The target was 7-cyano-7-deazaguanine synthase from Anaeromyxobacter dehalogenans.

Target sequence: MAKATSEARRAVVLLSGGLDSSTCLAVARAEGLEAHCLSVDYGQRHKGELARARRIARALGAAGHRVVKVDLSAFGGSALTDAAIAVPKGRSEARMARDIPVTYVPARNTVMLSLALAHAEVIGAEQIFVGVNAIDYSGYPDCRPAFLHAFERLAKVATRAGVEGHPLRIRAPLLRLSKAGIVRLGTKLGVPYRMTLSCYDPIRGRACGRCDACSLRRKGFAEAGVQDPTQYAK

Starting nanobody, numbered sequentially along the chain: EVQLVESGGGVVQPGGSLRLSCAASGFTDDLFVDAWYRQAAGIERELIASIIIDILTNYVDSVKGRFTISRDNSENTMYLQMNSLRAEDTGLYYCARKPIFRSDYQYWGQGTLVTVSS

Predicted structure:
């Protein structure tokens, strides 16, 4: 008996409303998967991304979208969750490659993947898509291949599907792409980049233009030869 | 009229290499997902590699690190480079193409036979 084609092809897609996660959703859809988006409100200072995530999920044809709240801001220690910590601006590529910046949120991807794992088990999805990128010059530990492999091993032993020989797969399709490569791919896939926001420190809903995320995004559009649709504050 | 035609199959020793080609004709753009499927005797076809446009590749675990899919849009040809071949790689190899966002592959080649034997 051939495998049931449509019902066995569900995926959970972690969706933040940024450039990378939106492109990752488009990739899951391009593969013909039924995409169930999961957005996590983890206590980030700037919550406009969640509203953008909803619009992006609809525009890219997601089958559903769930928002789960987990308050990581209670721990502090990141510029993205603690207003007392300034978001770094104007960092060079060399410095981004050398240091883990204060915008790193401790254990964020571990928490997000764990929530995605729970959701995947409930809906019978066999794949989880995460928009991590190894070209990130700041080097967040929870965006590296070693982390993803470790989490996949955890999923194998921690789920019914894994114990029964059908382990969940962690998909990171953008991992080896430059930001320019991501922009070229997403443009061809119809990702509405105008709707996305990648900035760590937006000003009245506009990108600040100077944080690590803005710098990488601007470079990505420039190198891809694609008009940058981002609305910058300055 | 659209068409996919495979070539490059043959007999090879374990540990050897082959390169399969799939020539595409009649298509007017590059907005497709291309794939290679493999069918061993008595088993249904299995997806082994895919490429979205000419950018993003995906592989099943059994071929990862040994096989490479690629696409040359200027020649309208996709490729499967197969290295470190094993006996279990024996089978008919099909190229397939679908418009992006379709769940099913609409276009298929005729298949090319790969035999890995001493």
């Amino acid at each position: 008996m051939a495998k049931a084609t449509s019902e066995a092809r569900r995926a959970v897609v972690l969706l933040s409303g940024g450039l990378d996660s939106s492109t990752c959703l488009a990739v899951a859809r391009a593969e013909g998967l039924e995409a169930h988006c999961l957005s996590v409100d983890y206590g980030q200072r700037h919550k406009g991304e969640l509203a953008r995530a909803r619009r992006i999920a609809r525009a890219l044809g997601a089958a559903g979208h769930r928002v789960v709240k987990v308050d990581l801001s209670a721990f502090g220690g990141s510029a993205l969750t603690d207003a007392a910590i300034a978001v770094p601006k104007g960092r060079s590529e060399a410095r981004m490659a050398r240091d883990i910046p204060v915008t790193y949120v401790p254990a964020r991807n571990t928490v997000m993947l764990s929530l995605a794992l729970a959701h995947a088990e409930v809906i019978g999805a066999e794949q989880i898509f995460v928009g991590v990128n190894a070209i990130d010059y700041s080097g967040y530990p929870d965006c590296r291949p070693a982390f993803l492999h470790a989490f996949e091993r955890l999923a194998k032993v921690a789920t019914r599907a894994g114990v029964e020989g059908h382990p969940l797969r962690i998909r990171a399709p953008l991992l080896r792409l430059s930001k320019a490569g991501i922009v070229r791919l997403g443009t061809k896939l119809g990702v509405p980049y105008r709707m996305t926001l990648s900035c760590y420190d937006p000003i009245r809903g506009r990108a600040c233009g100077r944080c690590d995320a803005c710098s990488l995004r601007r470079k990505g559009f420039a190198e891809a030869g694609v008009q940058d649709p981002t609305q910058y504050a300055k | 009229e659209v068409q996919l035609v495979e070539s490059g199959g043959g007999v090879v020793q374990p540990g050897g290499s082959l390169r399969l080609s799939c020539a595409a004709s009649g298509f007017t753009d590059d907005l497709f997902v291309d794939a290679w499927y493999r069918q061993a005797a008595g088993i249904e076809r299995e997806l082994i590699a895919s490429i979205i446009i000419d950018i993003l590749t995906n592989y099943v675990d059994s071929v990862k690190g040994r096989f490479t899919i690629s696409r040359d849009n200027s020649e309208n040809t996709m490729y499967l480079q197969m290295n470190s071949l094993r006996a279990e790689d024996t089978g008919l190899y099909y190229c397939a193409r679908k418009p992006i966002f379709r769940s099913d592959y609409q276009y298929w080649g005729q298949g090319t036979l790969v035999t890995v034997s001493s």

All structures and binding outcomes here were computed, and none was measured.

The first trial, I55F in the binder's CDR2, was predicted to weaken binding. I55 had rested against target L185, and the phenylalanine reached target L177 as well, but neighbouring binder L56 lost its own contact with L185. The larger ring may have crowded this hydrophobic patch. The starting design remained the current lead.

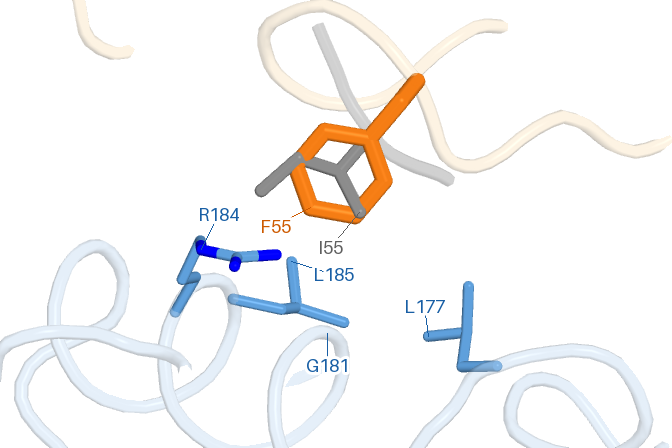
I55F beside target L177, G181, R184 and L185, with the old side chain in gray, the new one in orange and target residues in blue. The close-ups each come from a single predicted structure, whose polar contacts are dashed; only those that persist from model to model count as bonds in the text.

D30W/L31E in CDR1 also ranked worse than the current lead. Both original residues had only grazed target K188. The glutamate did the same, while the tryptophan found no lasting partner, so a large hydrophobic side chain had been added with no target surface to cover it.

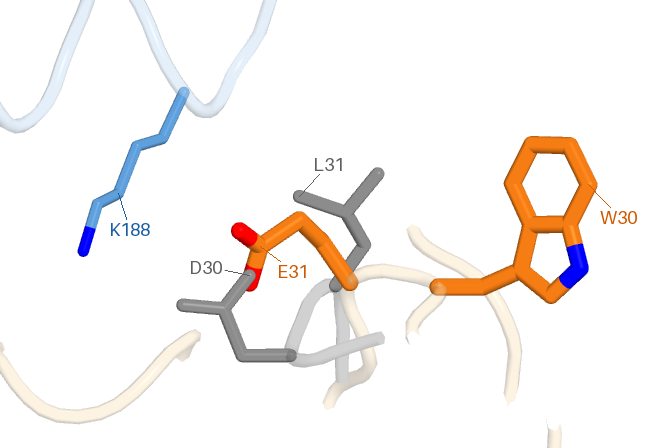
D30W/L31E with target K188.

L31E alone left the prediction about unchanged and was not kept. Although its charge complemented target K188, the glutamate made no stable contact with the target. This suggested that D30W had been the costly part of the previous pair.

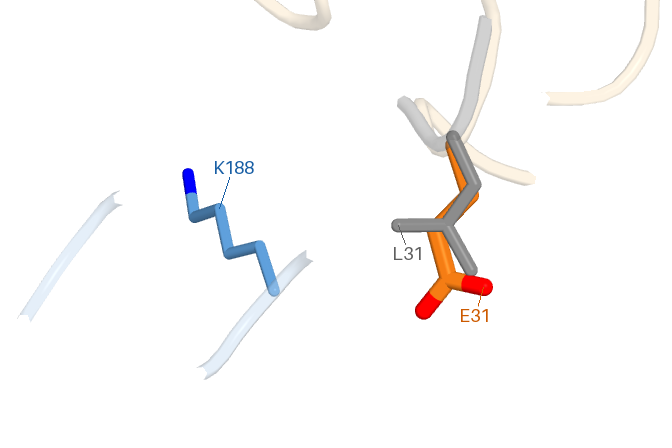
L31E with target K188.

N58Y in CDR2 came out level with the current lead, which stayed in place. The asparagine's hydrogen bond to target R171 gave way to tyrosine packing against the same arginine. Aromatic rings can lie favorably along arginine side chains, so one interaction may have compensated for the other.

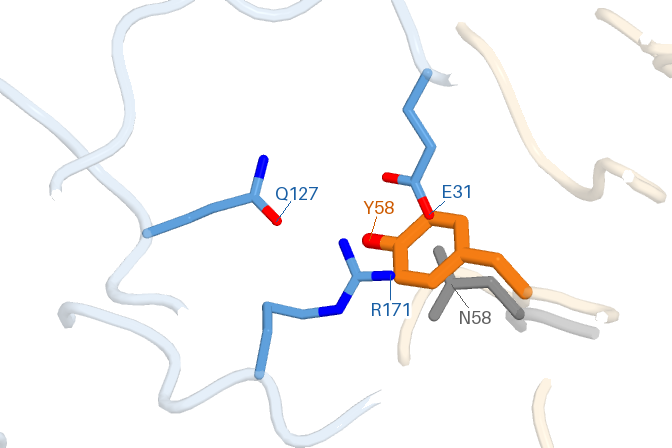
N58Y with target E31, Q127 and R171.

D30Q/T57Y made little difference to predicted binding and was set aside. Binder position 30 lost its marginal touch on target K188, and position 57 had no consistent contact as either threonine or tyrosine. Both replacements appeared to lie outside the working interface.

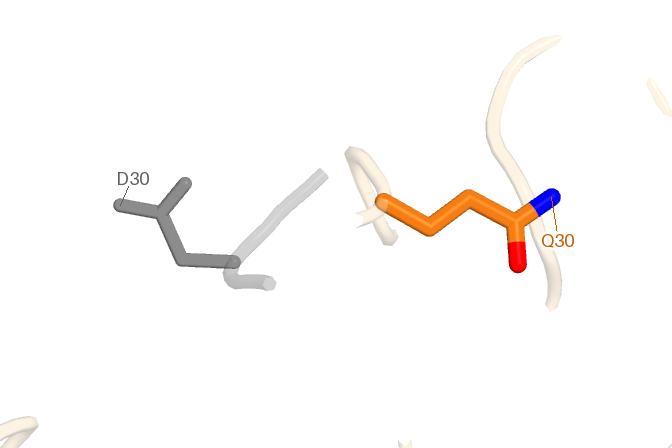
D30Q, with the old binder laid onto the new pose and no target residue near enough to be drawn.

L31E/R102Q ranked about the same as the current lead and was not carried forward. Before and after, binder position 31 only brushed target K188, and position 102 in CDR3 only brushed target G32. Changing the charge at such peripheral sites seemed to matter little.

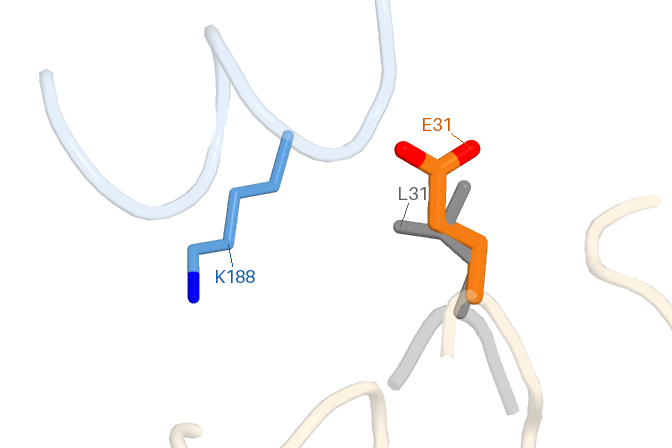
The L31E replacement of this pair, with target K188.

I52Q/I100D was predicted to bind far worse, and the binder could no longer be placed reliably on the target. In the current lead, I52 lay against target A30 and I100 against target L189. Putting a polar and a charged side chain on these nonpolar surfaces probably removed important packing, though the damage could not be assigned to either replacement alone.

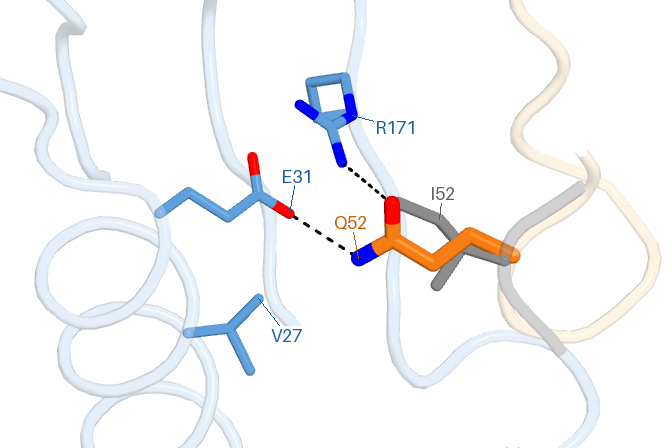
I52Q with target V27, E31 and R171, the old binder laid onto the new pose.

L56V/R102K came out far ahead in the prediction and became the current lead. L56 had contacted target V27, P173 and L185, and the shorter valine kept the latter two. K102 stayed at the margin, near target E31 and G32. Elsewhere, binder I52 gained packing against target E31, binder N58 settled against target R171, and binder K98 moved its hydrogen bond from the backbone of target A30 to that of E31. A more compact residue 56 may have let the loops seat better, but neither replacement was tested alone.

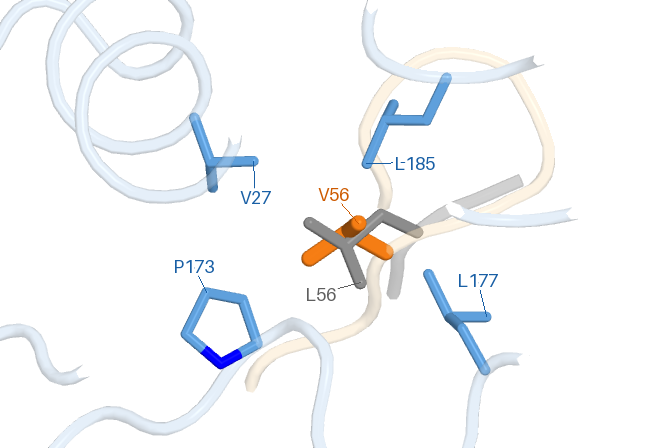
L56V with target V27, P173, L177 and L185.

I53L/I55T left predicted binding much as it was, so the current lead stood. Leucine preserved the packing of binder position 53 against target K188. Where I55 had lain against target L177 and L185, threonine barely reached L185. The contacts did not explain why this loss was tolerated.

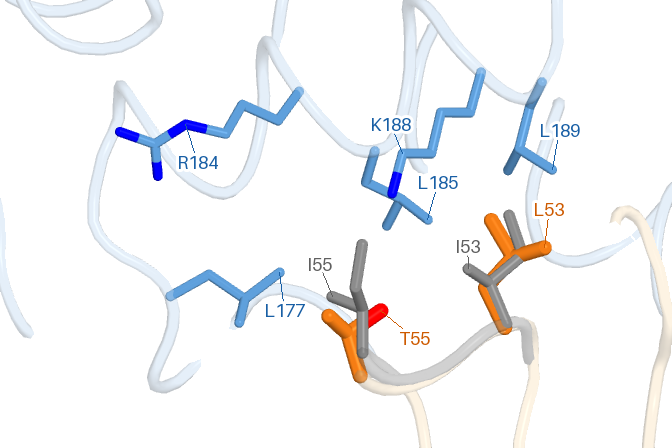
I53L/I55T with target L177, R184, L185, K188 and L189.

I53L/S103R ranked alongside the current lead and was not adopted. L53 again rested on target K188. In CDR3, S103 had hydrogen-bonded to target R9 and the backbone of target G32, whereas arginine only skimmed target S6, E7, A8 and G32. The serine's bonds appeared dispensable, although new framework contacts with the target's N-terminus may have offset their loss.

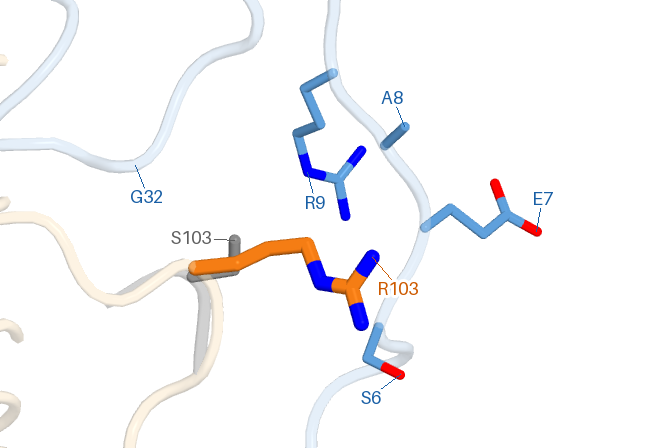
S103R with target S6, E7, A8, R9 and G32.

N58D/K102R came out behind in the prediction. N58 had hydrogen-bonded to target R169 and R171, and aspartate formed salt bridges with both, while the restored binder R102 remained peripheral. Salt bridges do not always repay the cost of stripping water from a charged group, which may have applied here, but the reversal at position 102 could also have contributed.

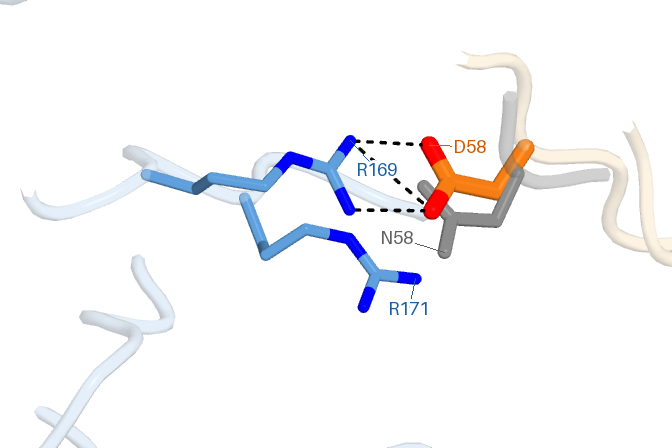
N58D with target R169 and R171.

F101W in CDR3 was predicted to bind worse. Tryptophan retained the phenylalanine's packing against target R29 and A30 and its backbone hydrogen bond with A30, and also reached target L189. Meanwhile, target K188 switched its salt bridge from binder D30 to binder D54. The contacts gave no clear cause, though the bulkier ring may have disturbed the fit.

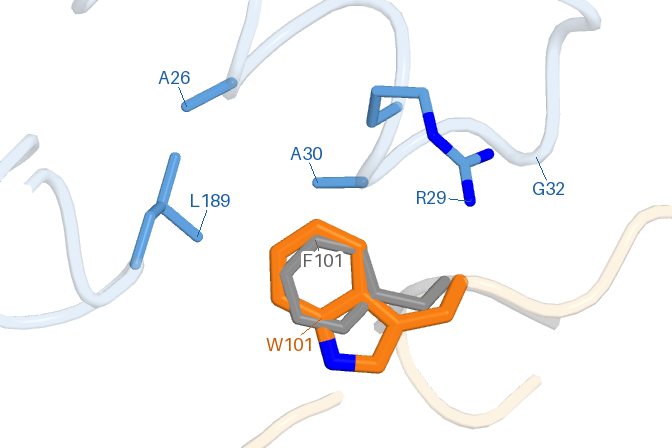
F101W with target A26, R29, A30, G32 and L189.

I55V was predicted to strengthen binding slightly and was taken into the current lead. Valine kept the isoleucine's contacts with target L177 and L185, although binder V56 lost contact with L185 and binder N58 lost its hydrogen bond to target R171. Together with the unfavorable phenylalanine and the tolerated threonine, this suggested that a small side chain suited position 55.

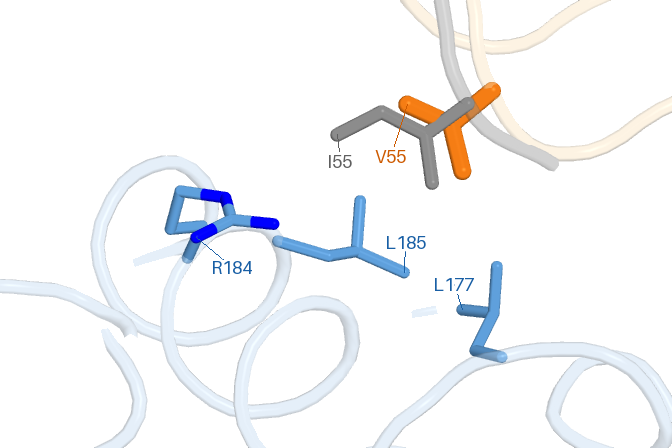
I55V with target L177, R184 and L185.

I53L/N58D probably ranked worse, and the current lead was retained. L53 kept the contact with target K188, and D58 again formed salt bridges with target R169 and R171. Binder D30 lost its salt bridge to target K188, and binder V55 came away from target L185. Since I53L had appeared in two neutral pairs, aspartate was the likelier liability, though it was never isolated.

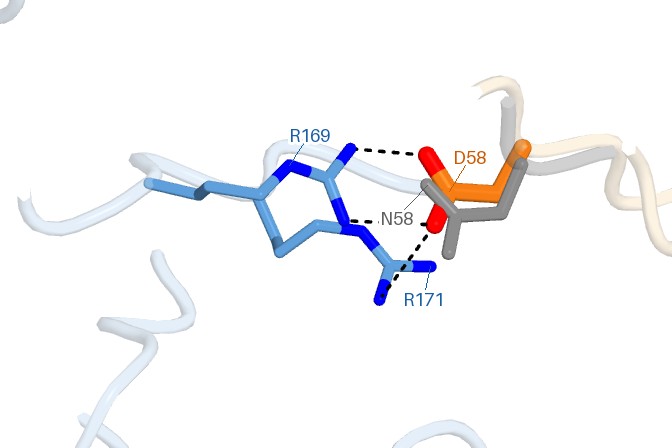
The N58D replacement of this pair, with target R169 and R171.

With I52L, the design was predicted to bind better and became the current lead. Isoleucine had packed against target A30 and E31, while leucine contacted target V27, A30 and L189. Leucine is the same size but branches farther from the backbone, which apparently directed it toward a more hydrophobic surface. The gain came despite binder I53 losing its packing against target K188.

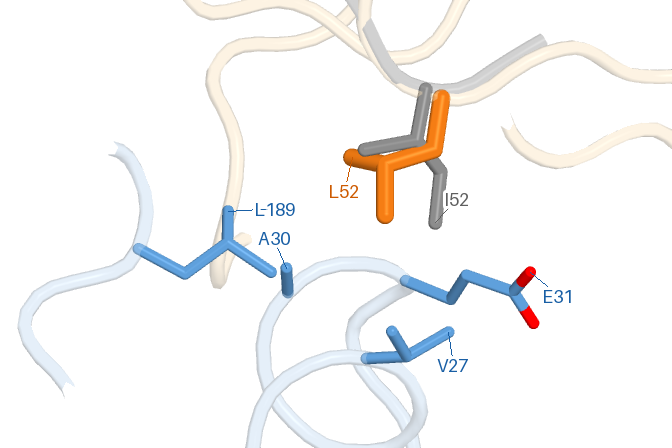
I52L with target V27, A30, E31 and L189.

S103H produced no clear change in the ranking and was not kept. Serine had rested against target A8 in the current lead. The histidine instead made a backbone hydrogen bond to target S6 and another bond to the backbone of target G32. As with arginine, rearranging contacts at this edge seemed to count for little.

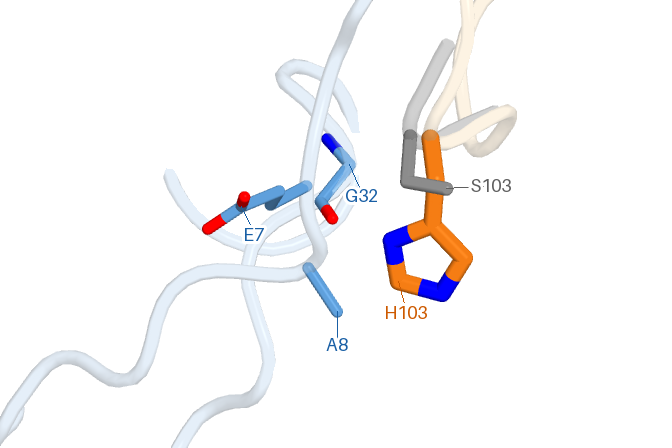
S103H with target E7, A8 and G32.

The best design overall carried I52L/I55V/L56V/R102K. It was predicted to bind far better than the starting nanobody, and its interface was modelled with confidence.

Final sequence: EVQLVESGGGVVQPGGSLRLSCAASGFTDDLFVDAWYRQAAGIERELIASILIDVVTNYVDSVKGRFTISRDNSENTMYLQMNSLRAEDTGLYYCARKPIFKSDYQYWGQGTLVTVSS

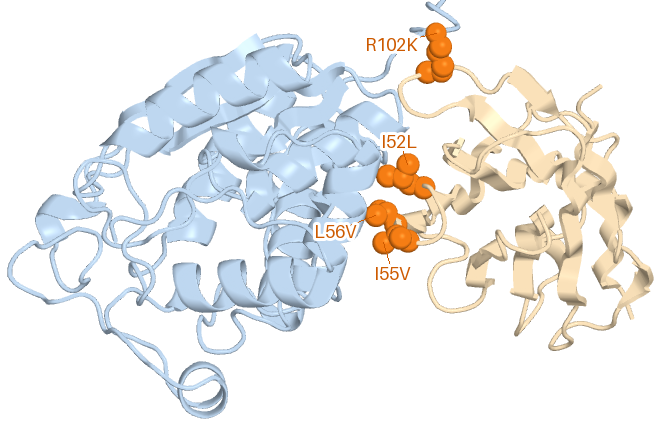
The whole final complex, with the target in pale blue, the binder in pale orange and the side chains that differ from the start as orange spheres.

Taken together, the predictions favored compact aliphatic side chains in CDR2 against the target's hydrophobic patch: leucine at binder position 52 against target V27, A30 and L189, valine at 55 against target L177 and L185, and valine at 56 against target V27 and P173. The large gain with V56 came jointly with K102, so the two are best kept together. In CDR3, the preferred design had I100 against target A30, phenylalanine at 101 over target R29 and A30, and K98 bonded to the backbone of target E31. At the polar rim, it kept a neutral asparagine at 58 facing target R169 and R171, and D30 paired with target K188.

The predictions argued against extra aromatic bulk at binder positions 55 and 101, and probably at 30, and most strongly against making 52 and 100 polar together. Aspartate at 58 also looked unfavorable despite its salt bridges, while the replacements tried at 31, 53, 57 and 103 showed no benefit. Well-fitted hydrophobic shape appeared to do more for predicted binding than larger side chains or added charge pairs.